How do you grip a protein surface where aromatic rings sit side by side with carboxylates and amides? The rings want to be covered, but a polar group covered along with them gives up its water and needs a new partner. That is the problem posed by our target, a putative host cell surface-exposed lipoprotein from Oceanobacillus with an Ltp-like helix-turn-helix domain.

Here is the target: MSVSQENAIRQAESYLDFSAFSKSGLIEQLEYEGFSKEDATFAVENIEVDWRAQAVLHAESYLDFSGFSRSGLIDQLLYEGHSEADANYAAEQVGL

And here is our starting design, an 82-residue minibinder: SALEELEREKEAMERVIAKYEGEPPGERARIAIEIILLKAKLGEVDEEKLEILLGELRYYLEKFAKDLPEAREEYERILAEQ

Computed backbone of the complex, before any changes:
């Protein structure tokens, strides 16, 4: 494992410790930080994240802030890069 | 401080979003940004976590300005005023 790959993993873990992310959203966040797409993808796949659970956590964070209709929450989660299946699952899990 | 910088960038972002509010991604970006700021105000957040939040905020600017480069220019102009 290269130093660049190790650094990408540490950065991804730092983001996940504080916020919920979709897989594609976290990869894009790492690219913004200057990591290559290859290193960002490696890091995100190496961590073995439960992305469906992340969608639920993400939905919960939005509902702590504001009320949403089911369709509004799903649209927001899609904007964040969650799959349609995970966004629907998350909406159901939070009672919408 | 990181909190002061976050507030400066938040104000600049809100002005940009308001100027270009007819663009569909702006509402989704604003909602995401408000969560970031709420975490900063309500959470037990140290300097490291504020840097993470600032990174997230700057990413949403990029996402909003992806196909609207004048929005990025306006953001930078507003930051320079402060």
């Amino acid at each position: 494992m290269s130093v660049s790959q190790e650094n990408a993993i540490r950065q991804a873990e730092s983001y996940l410790d504080f916020s919920a992310f979709s897989k594609s959203g976290l990869i894009e966040q790492l690219e913004y930080e200057g990591f290559s797409k290859e290193d960002a993808t490696f890091a995100v796949e190496n961590i073995e994240v439960d992305w469906r659970a992340q969608a639920v956590l993400h939905a919960e964070s939005y509902l702590d802030f504001s009320g949403f209709s089911r369709s509004g929450l799903i649209d927001q989660l899609l904007y964040e890069g969650h799959s349609e299946a995970d966004a629907n699952y998350a909406a159901e899990q939070v009672g919408l | 401080s990181a909190l002061e910088e976050l507030e400066r960038e938040k104000e600049a972002m809100e002005r940009v979003i308001a100027k270009y509010e007819g663009e569909p991604p702006g509402e989704r970006a604003r909602i995401a940004i408000e969560i970031i700021l709420l975490k900063a105000k309500l959470g037990e957040v140290d300097e490291e976590k504020l840097e993470i939040l600032l990174g997230e905020l700057r990413y949403y600017l990029e996402k909003f300005a992806k196909d609207l480069p004048e929005a990025r220019e306006e953001y930078e102009r507003i930051l320079a005023e402060q």

Every structure and binding effect here comes from computation, with nothing measured.

The binder meets the target mainly through two helices. Helix 2 lies against the target's Tyr62, Phe65 and Gln76, while helix 3 runs past its Tyr15, Phe18, Gln29 and Tyr32. Each variant carries several swaps in the binder, and we compare it with the parent sequence, the best design up to that point.

## Variant 1

For p.Arg28Met/p.Glu56Asp/p.Lys63Gln, the predicted change in binding is a large decrease. In the parent sequence, the binder's Arg28 and Glu56 hydrogen-bond to the target's Gln76 and Ser19, and its Lys63 pairs with the target's Glu28. The swaps remove two positive charges and shorten an acid. No reliable complex emerges, so we cannot single out a cause.

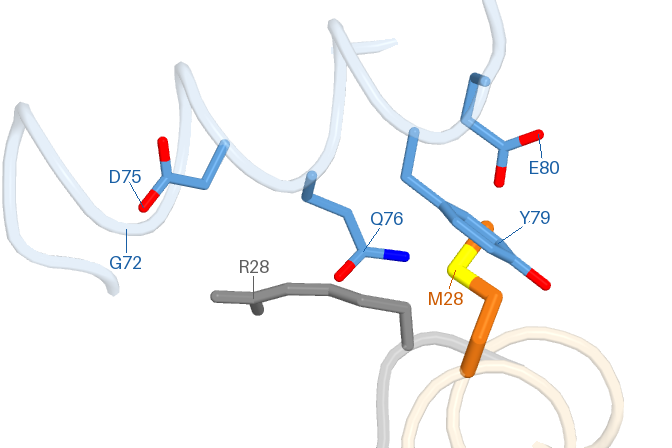
Here p.Arg28Met is laid onto the parent's pose near Gly72, Asp75, Gln76, Tyr79 and Glu80, with the old side chain gray, the new one orange and target residues blue. Here and below, any dashes link polar atoms that lie close in one sampled model; the text counts only contacts that most of the models share.

## Variant 2

With p.Arg28Tyr/p.Glu34Met/p.Glu56Trp, the binder should hold the target far less avidly than the parent sequence does. Its Glu34 originally rests on the target's Phe65, and its Glu56 on Tyr15 and Phe21. Tryptophan may be too bulky for the latter spot, but the variant's placement is too uncertain to tell.

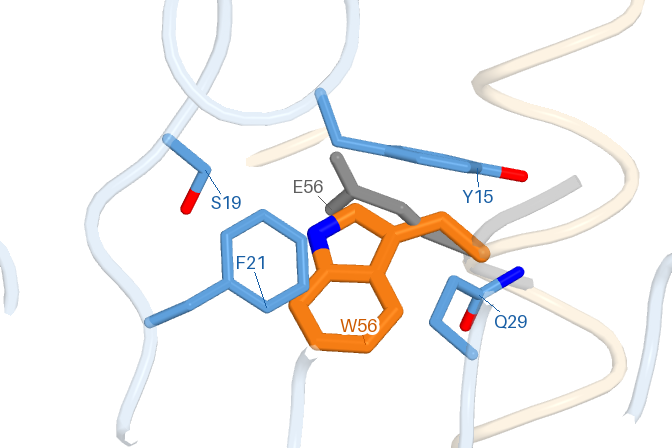
We see p.Glu56Trp with the target's Tyr15, Ser19, Phe21 and Gln29.

## Variant 3

The computed verdict on p.Glu56Leu/p.Tyr59Phe is neutral. The binder gives up hydrogen bonds to the target's Ser19 and Glu28. Its Leu56 still touches the target's Tyr15 and Phe21 and adds Phe18, which the binder's Lys49 leaves, while Phe59 keeps the tyrosine's packing. Neither hydrogen bond seems indispensable, and we keep the parent sequence.

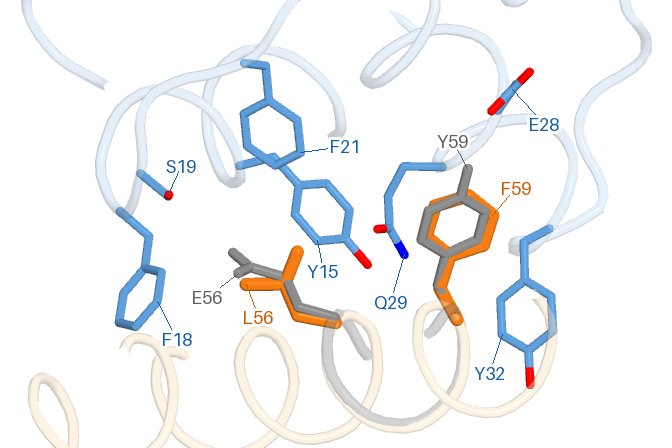
This is p.Glu56Leu/p.Tyr59Phe among the target's Tyr15, Phe18, Ser19, Phe21, Glu28, Gln29 and Tyr32.

## Variant 4

For p.Ala32Gly/p.Ile35Asn/p.Glu62Trp, predicted affinity stays about level. The binder's Asn35 still touches the target's Tyr62, but trades contact with Phe65 for a hydrogen bond to the Ser61 backbone. Binder position 32 still only grazes the target, and Trp62 rests on the target's Tyr32 as the glutamate does. Nothing carries forward.

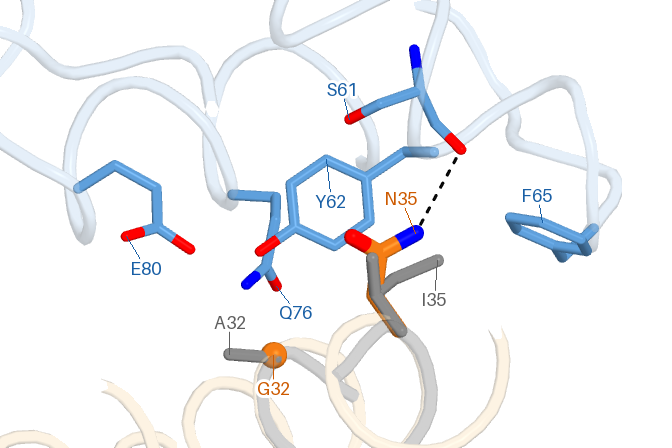
Here p.Ile35Asn and p.Ala32Gly appear with the target's Ser61, Tyr62, Phe65, Gln76 and Glu80.

## Variant 5

With p.Arg28Leu/p.Lys63Ala, modelled binding drops sharply. Both original side chains lie on the target's Tyr79 and end in a charged group that can donate hydrogen bonds. Their replacements are pure hydrocarbon, and no convincing pose remains. Long, polar side chains may matter around this ring, though we cannot separate the two swaps.

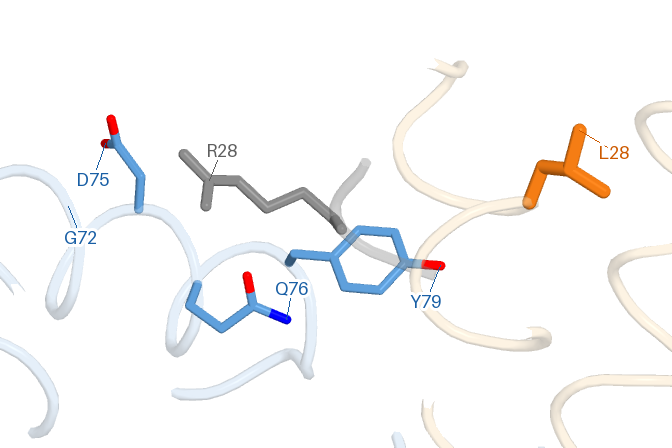
The parent's pose carries the overlaid p.Arg28Leu, near the target's Gly72, Asp75, Gln76 and Tyr79.

## Variant 6

We expect p.Ala32Ile/p.Glu56Phe to bind much less avidly than the parent sequence. The binder's Ala32 just brushes the target's Tyr62, Gln76 and Glu80, and its Glu56 already lies against two target rings. Both swaps add bulk, so crowding is plausible, but we have no dependable structure to confirm it.

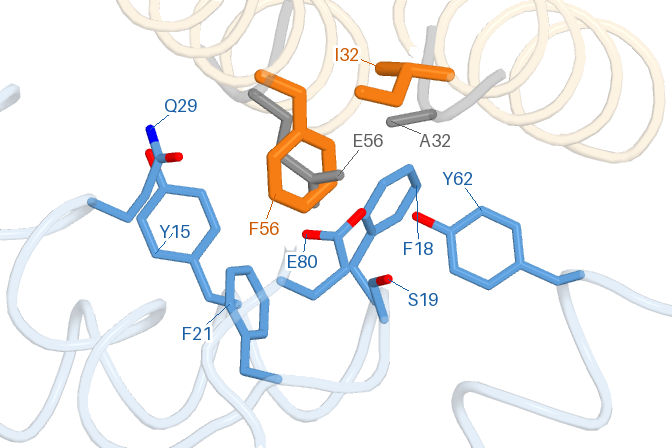
We see p.Glu56Phe and p.Ala32Ile with the target's Tyr15, Phe18, Ser19, Phe21, Gln29, Tyr62 and Glu80.

## Variant 7

For p.Ile35Leu/p.Gly55Lys, the predicted verdict is a gain. The binder's Lys55 keeps glycine's backbone hydrogen bond to the target's Gln29, then adds packing on Tyr15 and a salt bridge to Glu33. The binder's Leu35 stays on the target's Tyr62 and shifts from Phe65 to Ser61. The new charge pair is a tempting explanation, but the swaps share the credit, and both enter the parent sequence.

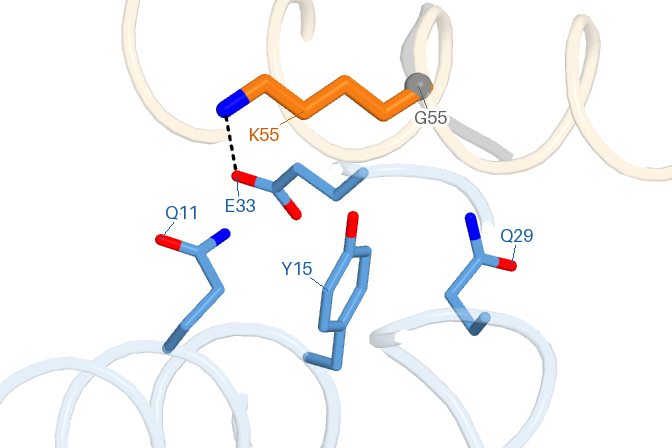
This is p.Gly55Lys beside the target's Gln11, Tyr15, Gln29 and Glu33.

## Variant 8

For p.Lys49Met/p.Ile52His, computed affinity falls steeply. Both original residues cover the target's Phe18, and the binder's Ile52 also touches the target's Tyr15. A polar imidazole may suit those rings poorly, although the variant yields no trustworthy pose and the methionine could also be responsible.

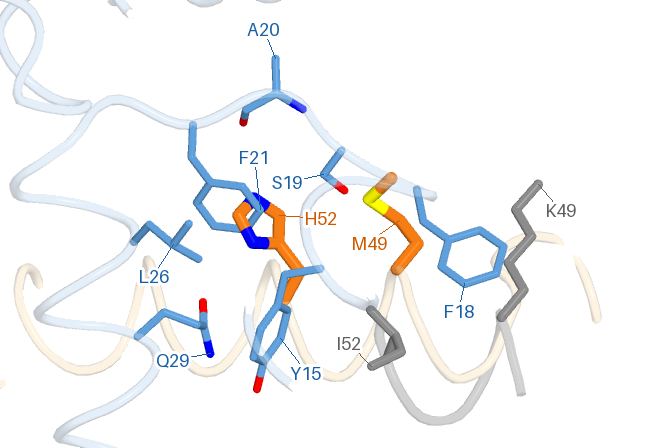
Here p.Ile52His and p.Lys49Met are laid onto the parent's pose by the target's Tyr15, Phe18, Ser19, Ala20, Phe21, Leu26 and Gln29.

## Variant 9

With p.Arg28Asn/p.Leu35Phe, we predict essentially no change in binding. The binder's Asn28 keeps both hydrogen bonds to the target's Gln76 and still touches Tyr79, though it leaves Asp75. The binder's Phe35 reaches the target's Phe65 as its Glu34 lets go. So a positive charge at binder position 28 is apparently optional in this setting. The parent sequence stays.

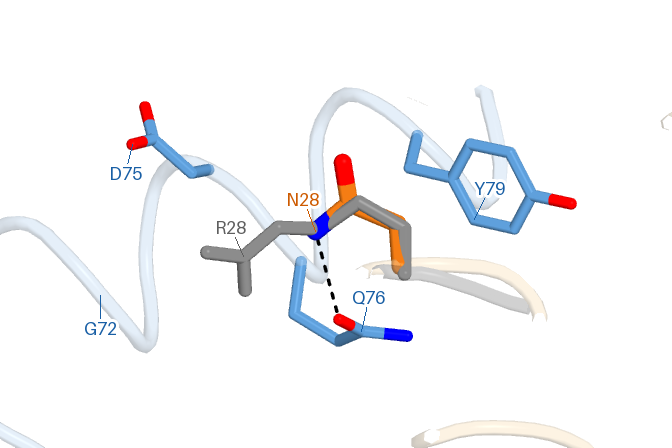
We see p.Arg28Asn with the target's Gly72, Asp75, Gln76 and Tyr79.

## Variant 10

The p.Lys39Tyr/p.Lys63Tyr variant should bind far more weakly than the parent sequence. There, the binder's Lys39 hydrogen-bonds to the target's Ser19, and its Lys63 lies on the target's Tyr79. Two flexible cations become stiff, neutral rings, perhaps a poor trade on an acidic target, and the complex can no longer be placed with confidence.

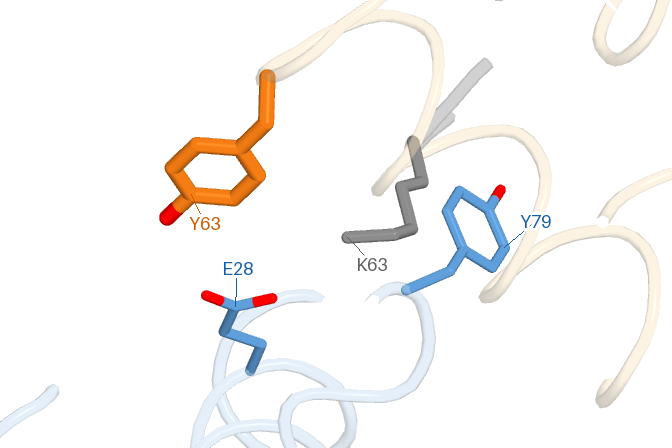
The parent's pose carries the overlaid p.Lys63Tyr, with the target's Glu28 and Tyr79.

## Variant 11

The modelled verdict on p.Arg28Ile/p.Lys55His is a loss. The binder's Ile28 keeps its backbone hydrogen bond to the target's Gln76 but cannot make the side-chain one. Its His55 leaves the target's Tyr15 and offers Glu33 a hydrogen bond in place of a salt bridge. Either weakened polar contact could contribute.

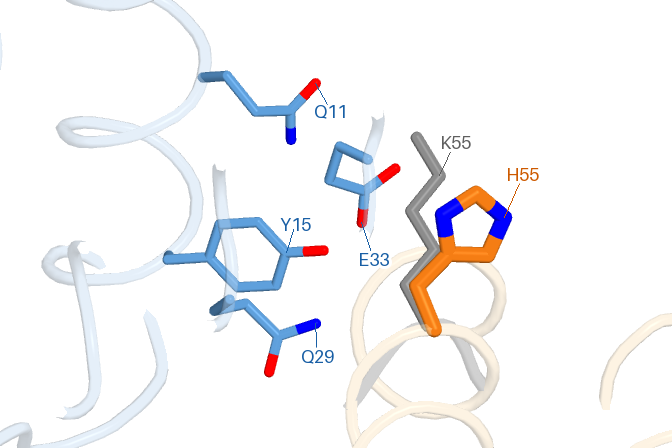
This is p.Lys55His near the target's Gln11, Tyr15, Gln29 and Glu33.

## Variant 12

For p.Ala32Phe/p.Lys49Ile, predicted affinity falls a long way, and no credible complex forms. The binder's Lys49 originally rests on the target's Phe18, while its Ala32 skims the target's Tyr62, Gln76, Tyr79 and Glu80. As with isoleucine at binder position 32, we may be overfilling a small gap, though the second swap clouds that inference.

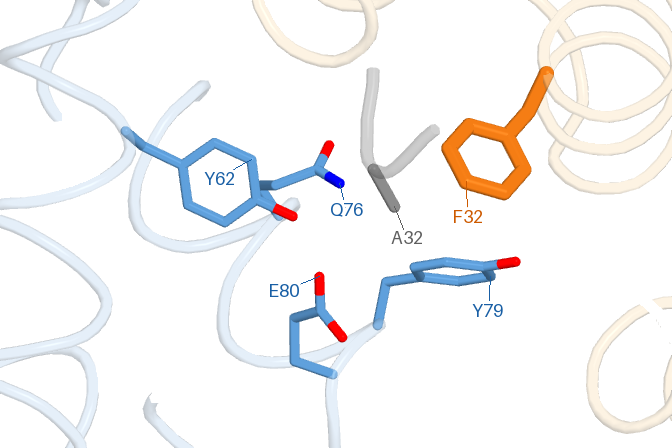
Here p.Ala32Phe is laid onto the parent's pose by the target's Tyr62, Gln76, Tyr79 and Glu80.

## Variant 13

For p.Leu53Met/p.Lys55Arg, the computed change in binding is a decrease. The binder's Met53 gains contact with the target's Phe18, and its Arg55 keeps the salt bridge to Glu33. But binder positions 55 and 56 both leave the target's Tyr15, and the binder's Arg28 loosens its hold on the target's Gln76. Preserving a charge, it seems, does not guarantee the fit around it.

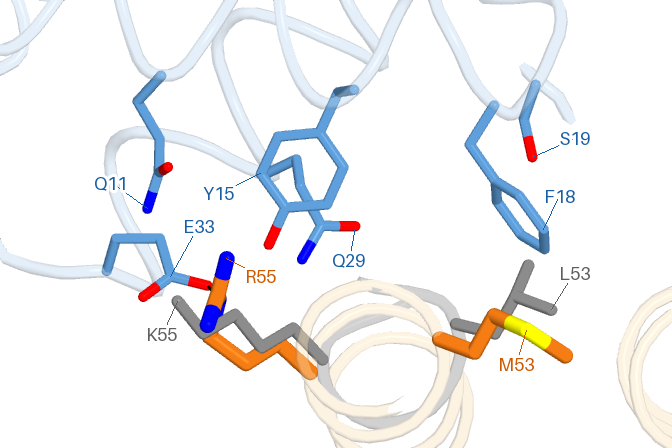
We see p.Lys55Arg and p.Leu53Met with the target's Gln11, Tyr15, Phe18, Ser19, Gln29 and Glu33.

## Variant 14

With p.Arg28Ala/p.Glu48Gln/p.Tyr59Asp, the binder should hold on much less avidly than the parent sequence. Alanine removes the side chain that engages the target's Gln76, and glutamine neutralizes a residue resting on the target's Phe18. Aspartate replaces a hydrogen-bond donor to the target's Glu28 with a like charge. Repulsion is a reasonable guess, but the pose is unresolved.

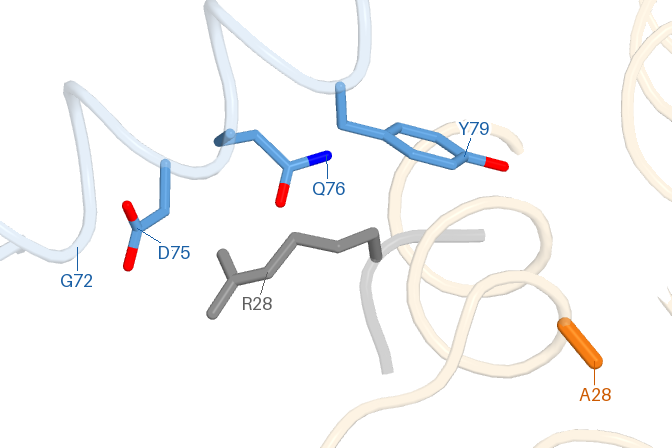
The parent's pose carries the overlaid p.Arg28Ala, near the target's Gly72, Asp75, Gln76 and Tyr79.

## Variant 15

On p.Leu38Arg/p.Tyr59Arg, the predicted verdict is a gain. The binder's Arg38 lies on the target's Phe65, as the leucine does. Its Arg59 leaves the target's Tyr32 but turns a hydrogen bond with Glu28 into a salt bridge and adds a hydrogen bond to Gln29. The binder's Lys63 also bonds to the backbone of the target's Tyr79. Better charge matching probably helps, and both swaps join the parent sequence.

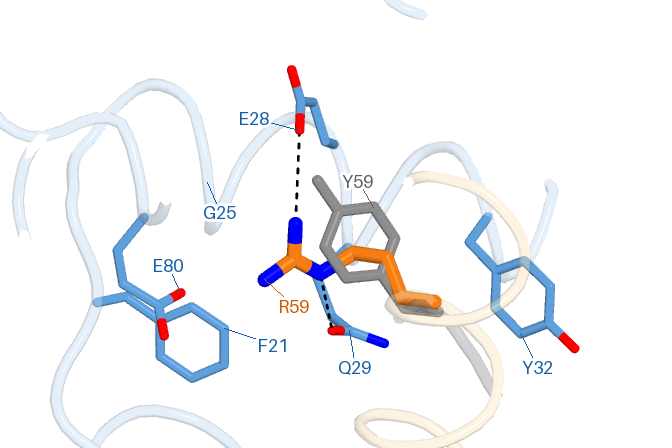
This is p.Tyr59Arg among the target's Phe21, Gly25, Glu28, Gln29, Tyr32 and Glu80.

## Variant 16

For p.Arg58Glu/p.Glu62Arg, modelled affinity falls. Both binder positions still pack on the target's Tyr32, and Glu58 even adds a hydrogen bond to it, while the binder's Lys63 loses its bond to the backbone of the target's Tyr79. These contacts do not clearly explain the decline.

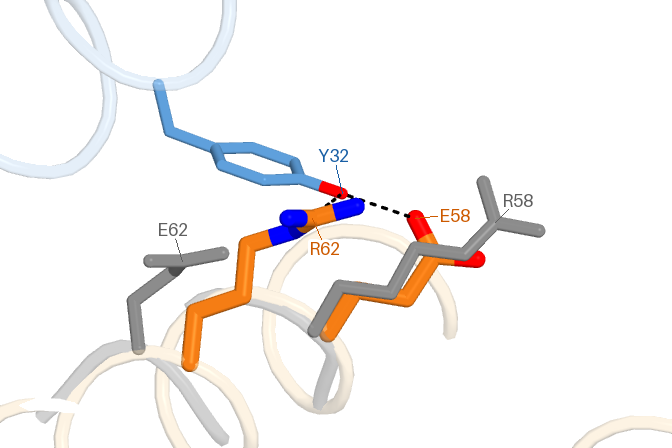
We see p.Arg58Glu/p.Glu62Arg with the target's Tyr32.

## Variant 17

For p.Ala32Ser/p.Ile33Leu/p.Lys63Arg, the predicted change in binding is an increase. The binder's Ser32 stays small yet hydrogen-bonds to the target's Gln76 and Glu80. Its Arg63 keeps the bond to the backbone of the target's Tyr79 and forms a salt bridge with Glu28. Binder position 33 has no lasting target contact before or after. The new polar links plausibly explain the gain, and all three swaps carry forward.

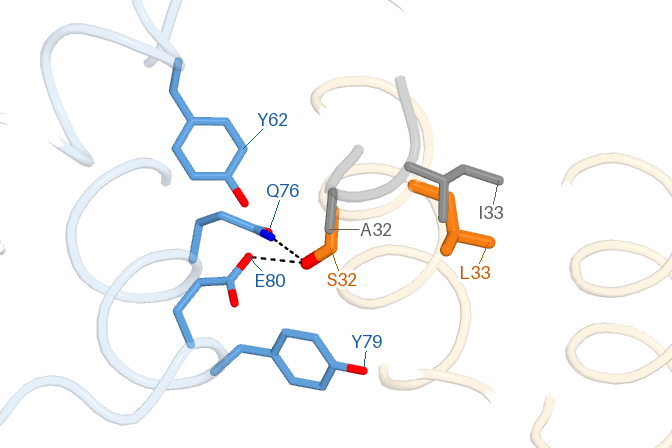
Here p.Ala32Ser and p.Ile33Leu appear with the target's Tyr62, Gln76, Tyr79 and Glu80.

## What the target wants

That brings us to the best design overall, which has a confidently modelled interface and is predicted to bind far better than the start.

Its sequence is: SALEELEREKEAMERVIAKYEGEPPGERARISLELILRKAKLGEVDEEKLEILLKELRRYLERFAKDLPEAREEYERILAEQ

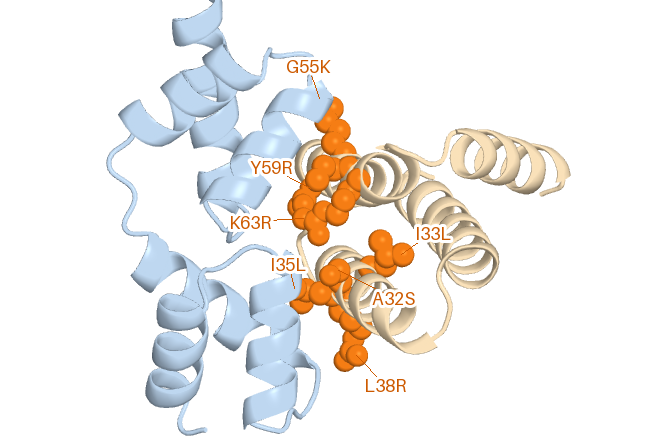
The whole final complex shows the target in pale blue, the binder in pale orange and side chains changed from the start as orange spheres.

The predictions favor long, positive side chains facing the target's acids. On the binder, Lys55 pairs with the target's Glu33, Arg59 and Arg63 share the target's Glu28, and Arg28 reaches the target's Asp75. Position 28 seems to prefer a flexible hydrogen-bond donor for the target's Gln76, with asparagine tolerated. Position 32 appears best kept small and polar, as serine.

The target's rings are covered by hydrocarbon, including the stems of charged residues. The binder's Ile31 and Leu35 cover the target's Tyr62, its Arg38 and Leu42 cover Phe65, and its Lys49, Ile52 and Leu53 cover Phe18. Binder position 56 accepts glutamate or leucine against the target's Tyr15 and Phe21.

Since the swaps come in groups, the warnings are inferences. The predictions argue against bulk at binder position 32, aromatic rings at 56, an acid at 59, nonpolar residues at 28, and losing the lysine at 49 or the positive charge at 63. They favor keeping the rings covered while giving the neighboring carboxylates and amides a partner.